# Designing a minibinder against a Kurthia oxidase family protein

A proline on a β-strand, flanked by a lysine and a tyrosine, is the landmark of this binding site. It belongs to a pyridoxamine 5'-phosphate oxidase family protein from Kurthia, and the target sequence may represent one domain of that protein. All structures and outcomes here were computed, and none was tested experimentally.

Target: MDSKLQALEILKKQPYGVMGTVDGDKPYARIMTFIHDEDLTLYTIAPVHSNILKHVKHNPFTHILYGYEDHEDDVFLEIEGQVEQAEDTEKAMAVLQNYDRIHRNSFNEQHHVLLKIKPIRMRIMHTTRNEPLEVIIH

Starting 93-residue minibinder: MKVYVLSDFDGDKSKRFDSFEKALEEAKKMVEEYSKNPNYKVKGDYLTDSDGNPMAFILVFDKDPKTGKFSPPEVAGGMFSSPEKVEELKKKQ

In silico complex, binder last:
């Protein structure tokens, strides 16, 4: 089976993942909401005052764990990516639609920016087996 | 050098530890605090907010002492549903 199609199927299962960033000697992580396109590029939004913007300005690399469920024999993605700010009203609205009504209203009360995450490396991992599959990103 | 990061939705409040056991002890306190709030609930084995989003993970980052750069993180523990679940994860460690 095409590894890129398998990665897209994992991305379609849920709109959220755990995103890691670094501030010098301090690694940070948080749950973020995403959309993706067919070339495995991910997009998320962040409030303008959030520390994620400061982190990615200094160090634009991120790692995302997508679809991890600790107690199930399931697959998830391990994603290494490079983050940049982007301007795309349609994509920002699409990310916002993946939030529930309460969280969408909270974002509508603040300024936010769109973050584009270009994949550098992606692996399909198993929660219970050591059988990683490298994703062909082309 | 391994750095264990305990976090939830508010990444600005991420906590860092030099051992998995210390991160788990703090996770137990965090779950006890969230369990007192009726806006959080249990979905399967994990604690969620009212919308069903998972609350917490422990990730491990490996810092190269020569360069100061971090490796890709791995999940060291996650999906905490209760203080009892945190204690079970300690035993499986």
């Amino acid at each position: 089976m095409d590894s890129k199609l398998q990665a897209l199927e994992i991305l379609k299962k849920q709109p959220y993942g755990v995103m890691g960033t670094v501030d010098g000697d301090k690694p940070y992580a948080r749950i973020m909401t995403f959309i993706h396109d067919e070339d495995l590029t991910l997009y998320t939004i962040a409030p303008v005052h959030s520390n994620i913007l400061k982190h990615v300005k200094h160090n634009p690399f991120t790692h995302i764990l997508y679809g991890y469920e600790d107690h199930e024999d399931d697959v998830f993605l391990e994603i290494e990516g490079q983050v940049e700010q982007a301007e795309d009203t349609e994509k920002a609205m699409a990310v916002l639609q993946n939030y529930d009504r309460i969280h969408r209203n909270s974002f509508n009360e603040q300024h936010h920016v769109l973050l584009k995450i270009k994949p550098i490396r992606m692996r399909i991992m198993h929660t219970t087996r050591n059988e990683p599959l490298e994703v062909i990103i082309h | 050098m391994k750095v264990y990061v305990l976090s939830d939705f508010d990444g600005d409040k991420s906590k860092r530890f030099d051992s998995f056991e210390k991160a788990l002890e703090e996770a137990k306190k965090m779950v006890e605090e969230y369990s007192k709030n009726p806006n959080y609930k249990v979905k399967g084995d994990y604690l969620t907010d009212s919308d069903g989003n998972p609350m917490a993970f422990i990730l491990v980052f490996d810092k190269d002492p020569k360069t100061g750069k971090f490796s890709p993180p791995e999940v060291a523990g996650g999906m905490f549903s209760s203080p009892e679940k945190v204690e079970e994860l300690k035993k499986k460690q």

In the starting model, binder V3, V5, R16, F61 and F70 surrounded that proline, target P27. Binder F57 lay against target V18, I31 and Y68. Each step made substitutions in the running best, initially this design, and was compared with it.

## Step 1. V5T, D49I and F57L

The predicted affinity of the V5T/D49I/F57L variant decreased, and it had no reliable bound pose. Binder V5, on strand 1, had rested on target P27 and Y28, while F57, on strand 5, had covered target V18, I31 and Y68. A more polar threonine and a smaller leucine may each have weakened a hydrophobic contact. Binder loop residue D49 had made no consistent contact. The starting design remained the running best.

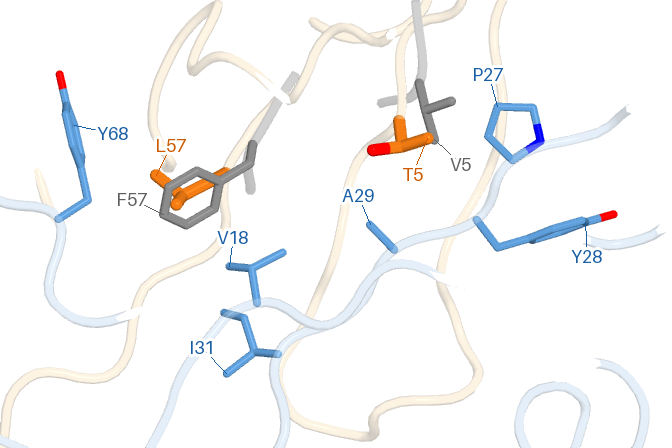
Binder F57L and V5T near target V18, P27, Y28, I31 and Y68, with old side chains in gray, new ones in orange and target residues in blue. Only one of the repeated predictions is pictured each time, with dashes for its possible hydrogen bonds; a bond that most other predictions lack is treated as absent in the text.

## Step 2. F9A and D45I

Incorporating F9A and D45I was predicted to reduce affinity, and the model could not place the variant confidently. Both positions lay in binder loops. F9 had only grazed target R30 and I31, and D45 had no lasting contact, so the interface offered little explanation. Neither substitution was kept.

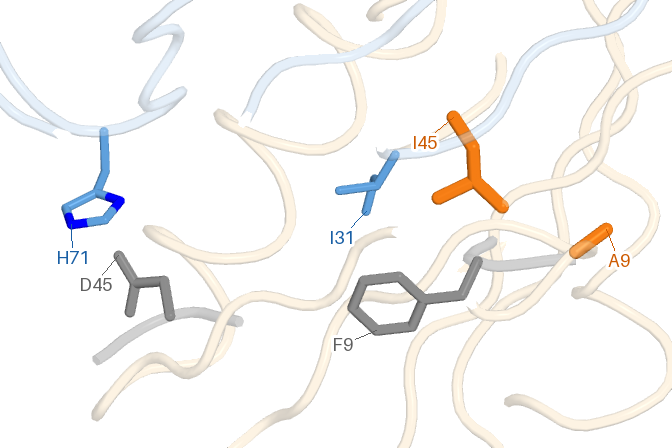
Binder F9A and D45I, laid onto the earlier design's pose, with target I31 and H71.

## Step 3. S7A, Y46Q and N53M

Per the model, S7A, Y46Q and N53M together probably enhanced recognition of the target. On binder strand 1, A7 stayed against target A29 but lacked the serine's hydrogen bond to its backbone. In a binder loop, N53 had brushed target Y16, whereas M53 packed against both Y16 and I31, plausibly because a long, flexible, nonpolar chain suited them. Position 46, on strand 4, made no steady contact before or after. The credit could not be divided, and all three entered the running best.

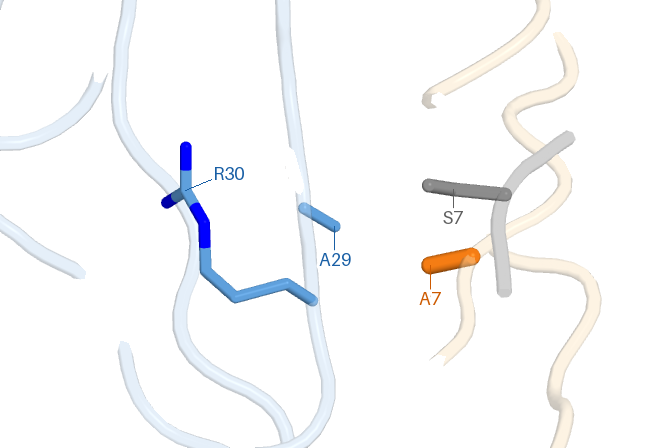
Binder S7A beside target A29 and R30.

## Step 4. F70L and G78H

The F70L/G78H variant's computed affinity increased. Both positions were in binder loops. L70 retained the phenylalanine's contacts with target V22 and P27 but left target D25, against which binder K63 now packed. H78 supplied a side chain where glycine had none and hydrogen-bonded to target D70. Either the closer approach of the lysine or the new polar contact could have helped, and both substitutions were carried forward.

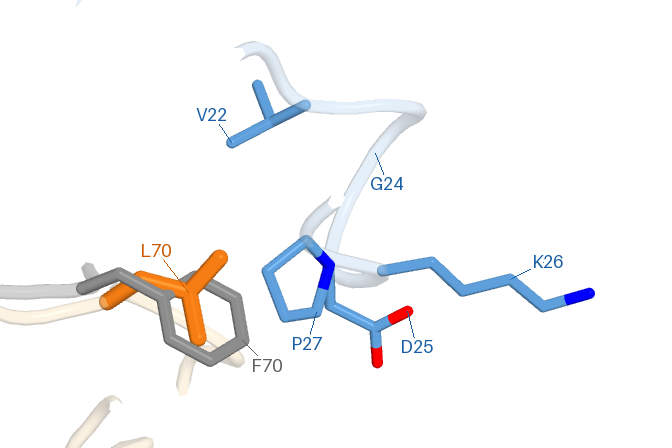
Binder F70L with target V22, D25 and P27.

## Step 5. V5G and R16F

Incorporating V5G and R16F was predicted to reduce affinity sharply, leaving no dependable pose. Binder R16, on strand 2, had lain along target K26, P27 and Y28 and hydrogen-bonded to the P27 backbone, a bond that a phenylalanine side chain cannot make. Glycine removed the neighboring valine's packing and is also a poor strand former. The pair was discarded.

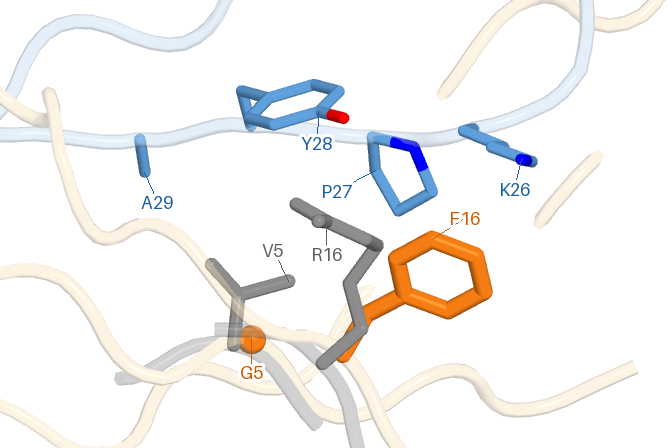
Binder R16F and V5G with target K26, P27, Y28 and A29.

## Step 6. D12S, D51E and K92V

Per the model, D12S, D51E and K92V probably left recognition of the target intact. Binder loop residue D12 had touched target S50 and N51 and hydrogen-bonded to the N51 backbone, whereas serine scarcely reached N51. Binder D51, a loop residue near the like-charged target D100, became a glutamate that packed against it. On binder helix 2, V92 lost a glancing contact with target D70. Binder A7 and H78 gained contacts with target R30 and Y68, respectively, so gains may have offset losses. The running best was unchanged.

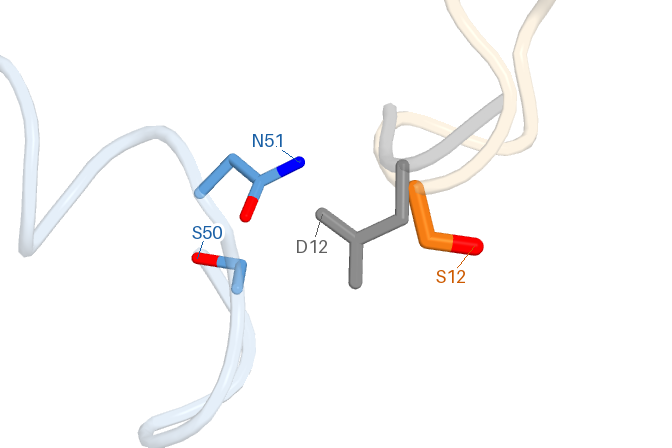
Binder D12S beside target S50 and N51.

## Step 7. G11I and R16T

The G11I/R16T variant's predicted affinity fell steeply. In a binder loop, I11 packed against target R30 and M32, where glycine had just skimmed R30. However, T16 lost the arginine's contact with target Y28 and its bond to the P27 backbone, and binder D12 no longer packed against target N51. The added bulk may have displaced the loop while the threonine fell short. Both substitutions were dropped.

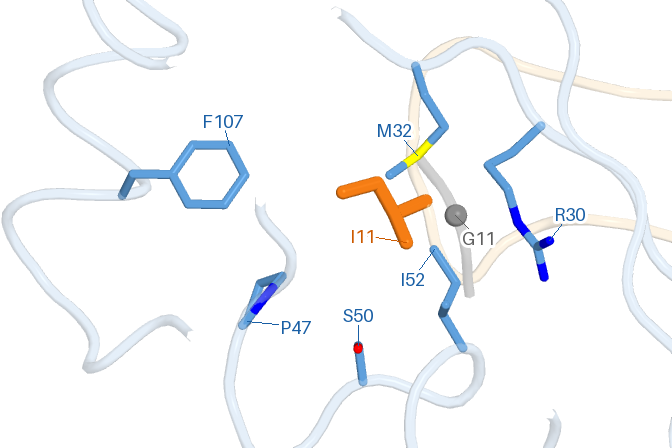
Binder G11I with target R30, M32, S50 and I52.

## Step 8. V5W

Incorporating V5W alone was predicted to reduce affinity greatly, and no convincing pose emerged. The space between the binder strand and target P27 and Y28 was probably too tight for an indole ring. Taken with the threonine and glycine variants, this suggested a need for a compact nonpolar side chain. Valine stayed.

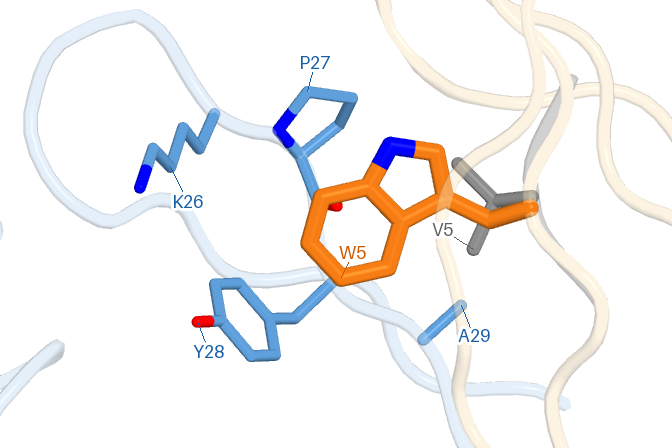
Binder V5W, laid onto the earlier design's pose, with target P27 and Y28.

## Step 9. D8P, S50T and L59R

Per the model, D8P, S50T and L59R probably impaired recognition severely, and the pose became uncertain. Binder loop residue D8 had shared a main-chain hydrogen bond with target I31. Proline, which restricts the backbone and has no amide hydrogen, could have disrupted it. On strand 5, L59R put a charge where leucine had met the nonpolar target V18. Binder loop residue S50 had only lightly touched target D100. None was retained.

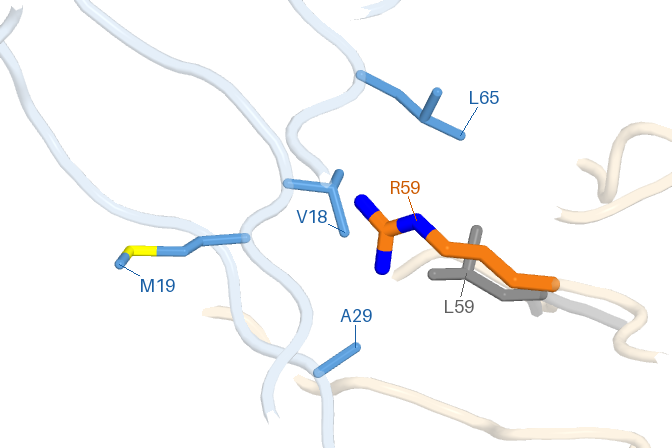
Binder L59R, laid onto the earlier design's pose, with target V18, A29 and L65.

## Step 10. R16V, N37D and H78L

The R16V/N37D/H78L variant's modelled affinity decreased. Binder V16 touched only target P27, and L78 exchanged the histidine's bond to target D70 for packing on Y68. Loop position 37 had no steady contact in either form. Nearby, binder V3 lost target P27, V5 lost target Y28, and S14 moved its hydrogen bond from the target's A29 backbone to that of P27. This edge of the interface appeared to have loosened, and the variant was set aside.

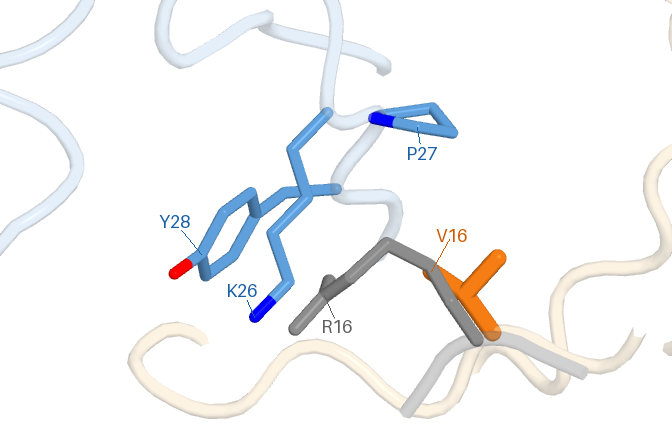
Binder R16V with target K26, P27 and Y28.

## Step 11. D12T, P54M and K92R

Incorporating D12T, P54M and K92R was expected to reduce affinity. Binder R92 formed a salt bridge with target D70, but T12 lost the contacts with target S50 and N51. In a binder loop, P54 had packed against target Y16, whereas methionine only grazed Y16 and I31. Because a similar loss at position 12 had been tolerated in step 6, the proline's packing or rigidity may have mattered more. The running best stood.

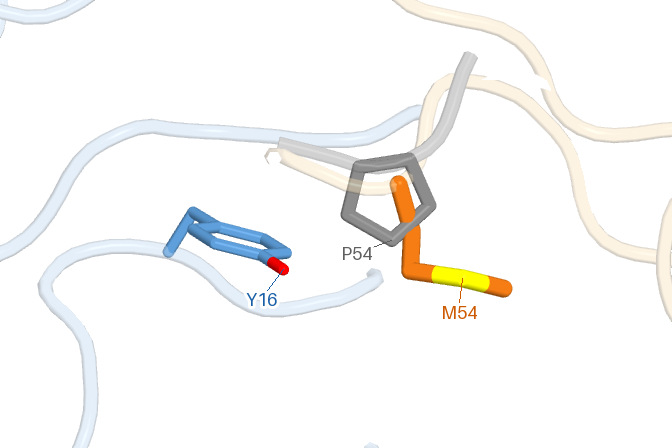
Binder P54M beside target Y16.

## Step 12. A7V, D49N and F57V

Per the model, A7V, D49N and F57V probably impaired recognition greatly, with no trustworthy pose. Binder D49N removed a negative charge near target D100, which might have eased repulsion. However, valine may have crowded target A29 at position 7 while being too small at position 57 to span target V18, I31 and Y68. The set was rejected.

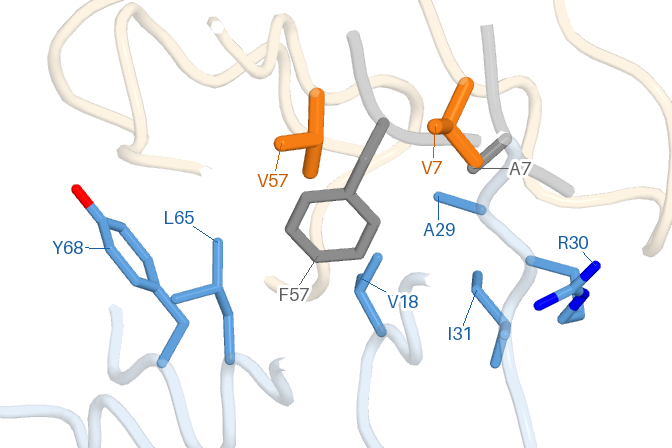
Binder A7V and F57V with target V18, A29, I31 and Y68.

## Step 13. A7S and L70Y

The A7S/L70Y variant's predicted affinity decreased markedly, and its placement was unreliable. Binder A7 had faced target A29, and L70 had faced target V22 and P27. The starting design had accommodated serine and phenylalanine at these positions, so the tyrosine hydroxyl was a plausible, though unproven, source of crowding. Alanine and leucine were kept.

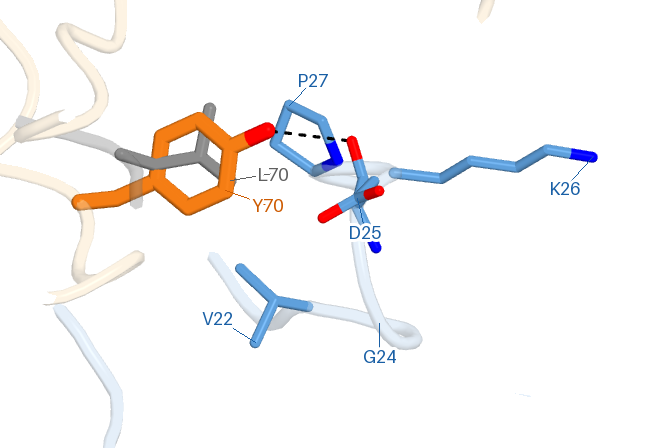
Binder L70Y with target V22, D25 and P27.

## Step 14. F9Y, D12A and P72L

Incorporating F9Y, D12A and P72L was predicted to reduce affinity substantially, and the complex had no well-defined pose. All three lay in binder loops. In the running best, F9 now packed against target H103, D12 met target S50 and N51, and P72 rested on target H63. An added hydroxyl, a lost polar group or a more flexible loop could each have contributed. None was carried forward.

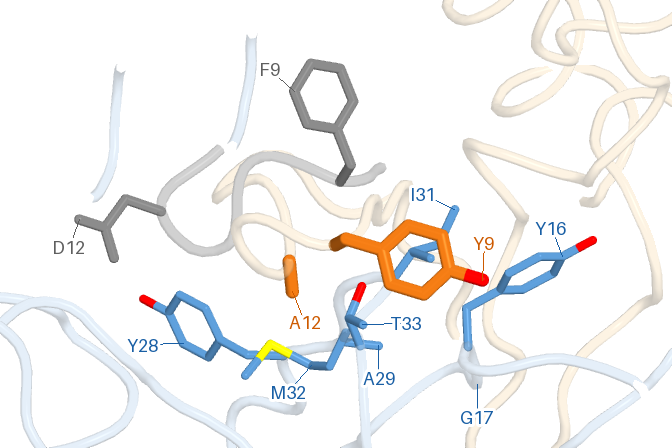
Binder F9Y and D12A, laid onto the earlier design's pose, with target Y16, A29, I31 and M32.

## Step 15. A7Y and F57L

Per the model, A7Y and F57L probably impaired recognition severely, again without a credible pose. A tyrosine was unlikely to fit where binder A7 met target A29, and leucine offered less surface to target V18, I31 and Y68. F57L had also appeared in the less damaging step 1, which hinted that the tyrosine added to the cost. The running best did not change.

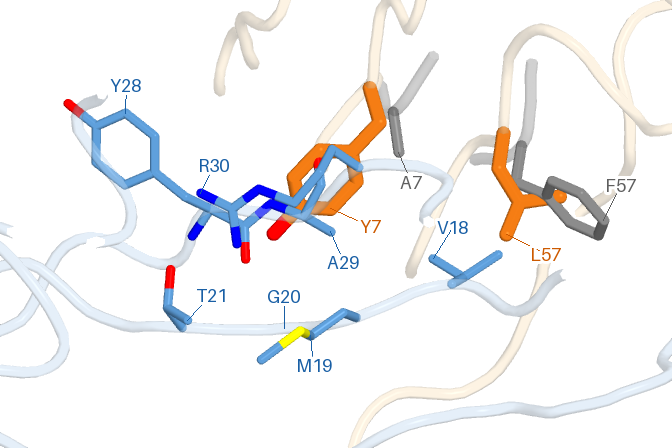
Binder A7Y and F57L, laid onto the earlier design's pose, with target V18, Y28, A29 and R30.

## Step 16. M79K

The M79K variant's predicted affinity increased greatly. This binder loop methionine had touched target Y68 in the starting design but had no steady contact in the running best. Lysine lay against target D70 and formed a salt bridge with it, while neighboring binder H78 gained packing on target Y68. A complementary charge had probably secured this loop to the target's acidic loop. The variant became the running best.

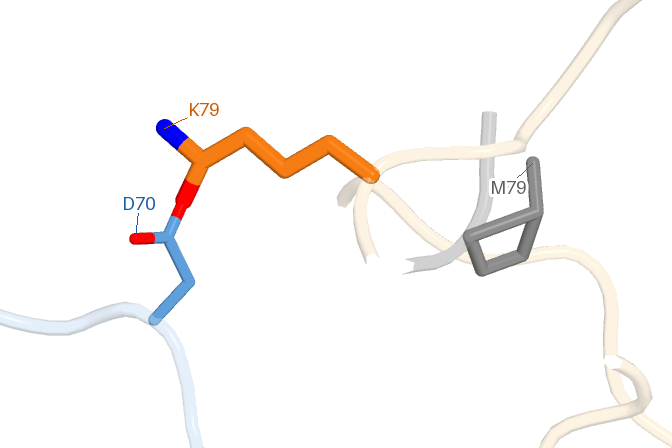
Binder M79K beside target D70.

## Step 17. R16V

Incorporating R16V alone was predicted to reduce affinity. Valine still touched target K26 and P27 but lost Y28 and the hydrogen bond to the P27 backbone. Binder S14 also lost its bond to the target's A29 backbone. This isolated a cost that steps 5, 7 and 10 had only suggested, probably because arginine combined long reach with a hydrogen-bond donor. R16 was retained.

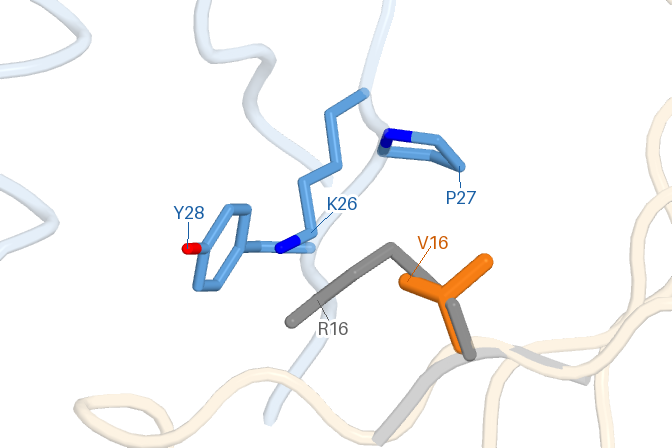
Binder R16V against target K26, P27 and Y28.

## Step 18. M55V and E74K

Per the model, M55V and E74K probably enhanced recognition of the target. Binder loop position 55 skimmed target I31 both before and after, as did position 74, on strand 6, with target L65. These contacts did not explain the gain, although a more positive binder might have suited the acidic target. Both substitutions were kept.

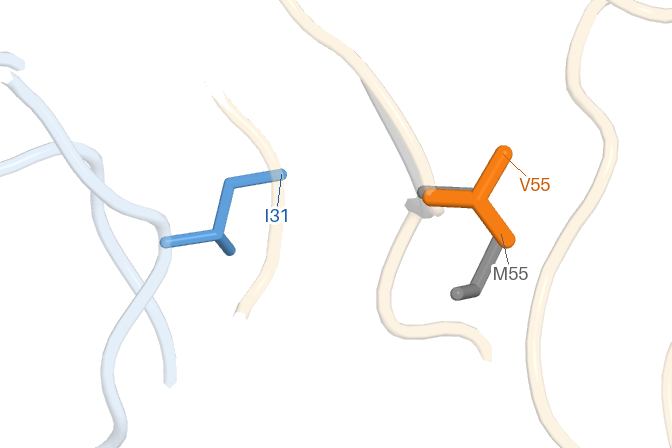
Binder M55V beside target I31.

## The final design

The step 18 variant was the best overall, carrying S7A, Y46Q, N53M, M55V, F70L, E74K, G78H and M79K. Its predicted affinity was far higher than that of the starting design, and its interface was modelled with confidence.

Final sequence: MKVYVLADFDGDKSKRFDSFEKALEEAKKMVEEYSKNPNYKVKGDQLTDSDGMPVAFILVFDKDPKTGKLSPPKVAGHKFSSPEKVEELKKKQ

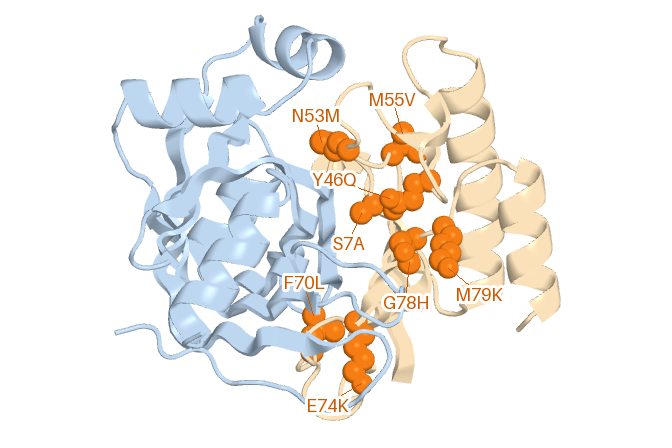
The whole final complex, with the target in pale blue, the binder in pale orange and the side chains that differ from the start as orange spheres.

## What the predictions favored

Around target P27 and Y28, the predictions favored a compact valine at binder position 5 and a long, hydrogen-bonding arginine at 16, each supported by a single substitution. Binder V3, F61 and L70 completed the nonpolar packing on target P27.

Combined substitutions gave less direct evidence for a small residue at binder position 7 against target A29, phenylalanine at 57 and leucine at 59 over target V18, and methionine at 53 and proline at 54 against target Y16. In the final model, binder F9 and M53 also reached target Y99 and H103.

At the edges, the predictions favored positive charges facing the target's aspartates, most clearly binder K79 with target D70. Binder K63 paired with target D25 throughout the comparison of starting and final models. A new salt bridge did not guarantee a gain, however, as the variant containing R92 showed.

The predictions argued against bulk at binder position 5 and shorter side chains at 16. More tentatively, they argued against bulk at 7, shrinking F57, proline at 8, a charge at 59 and tyrosine at 70.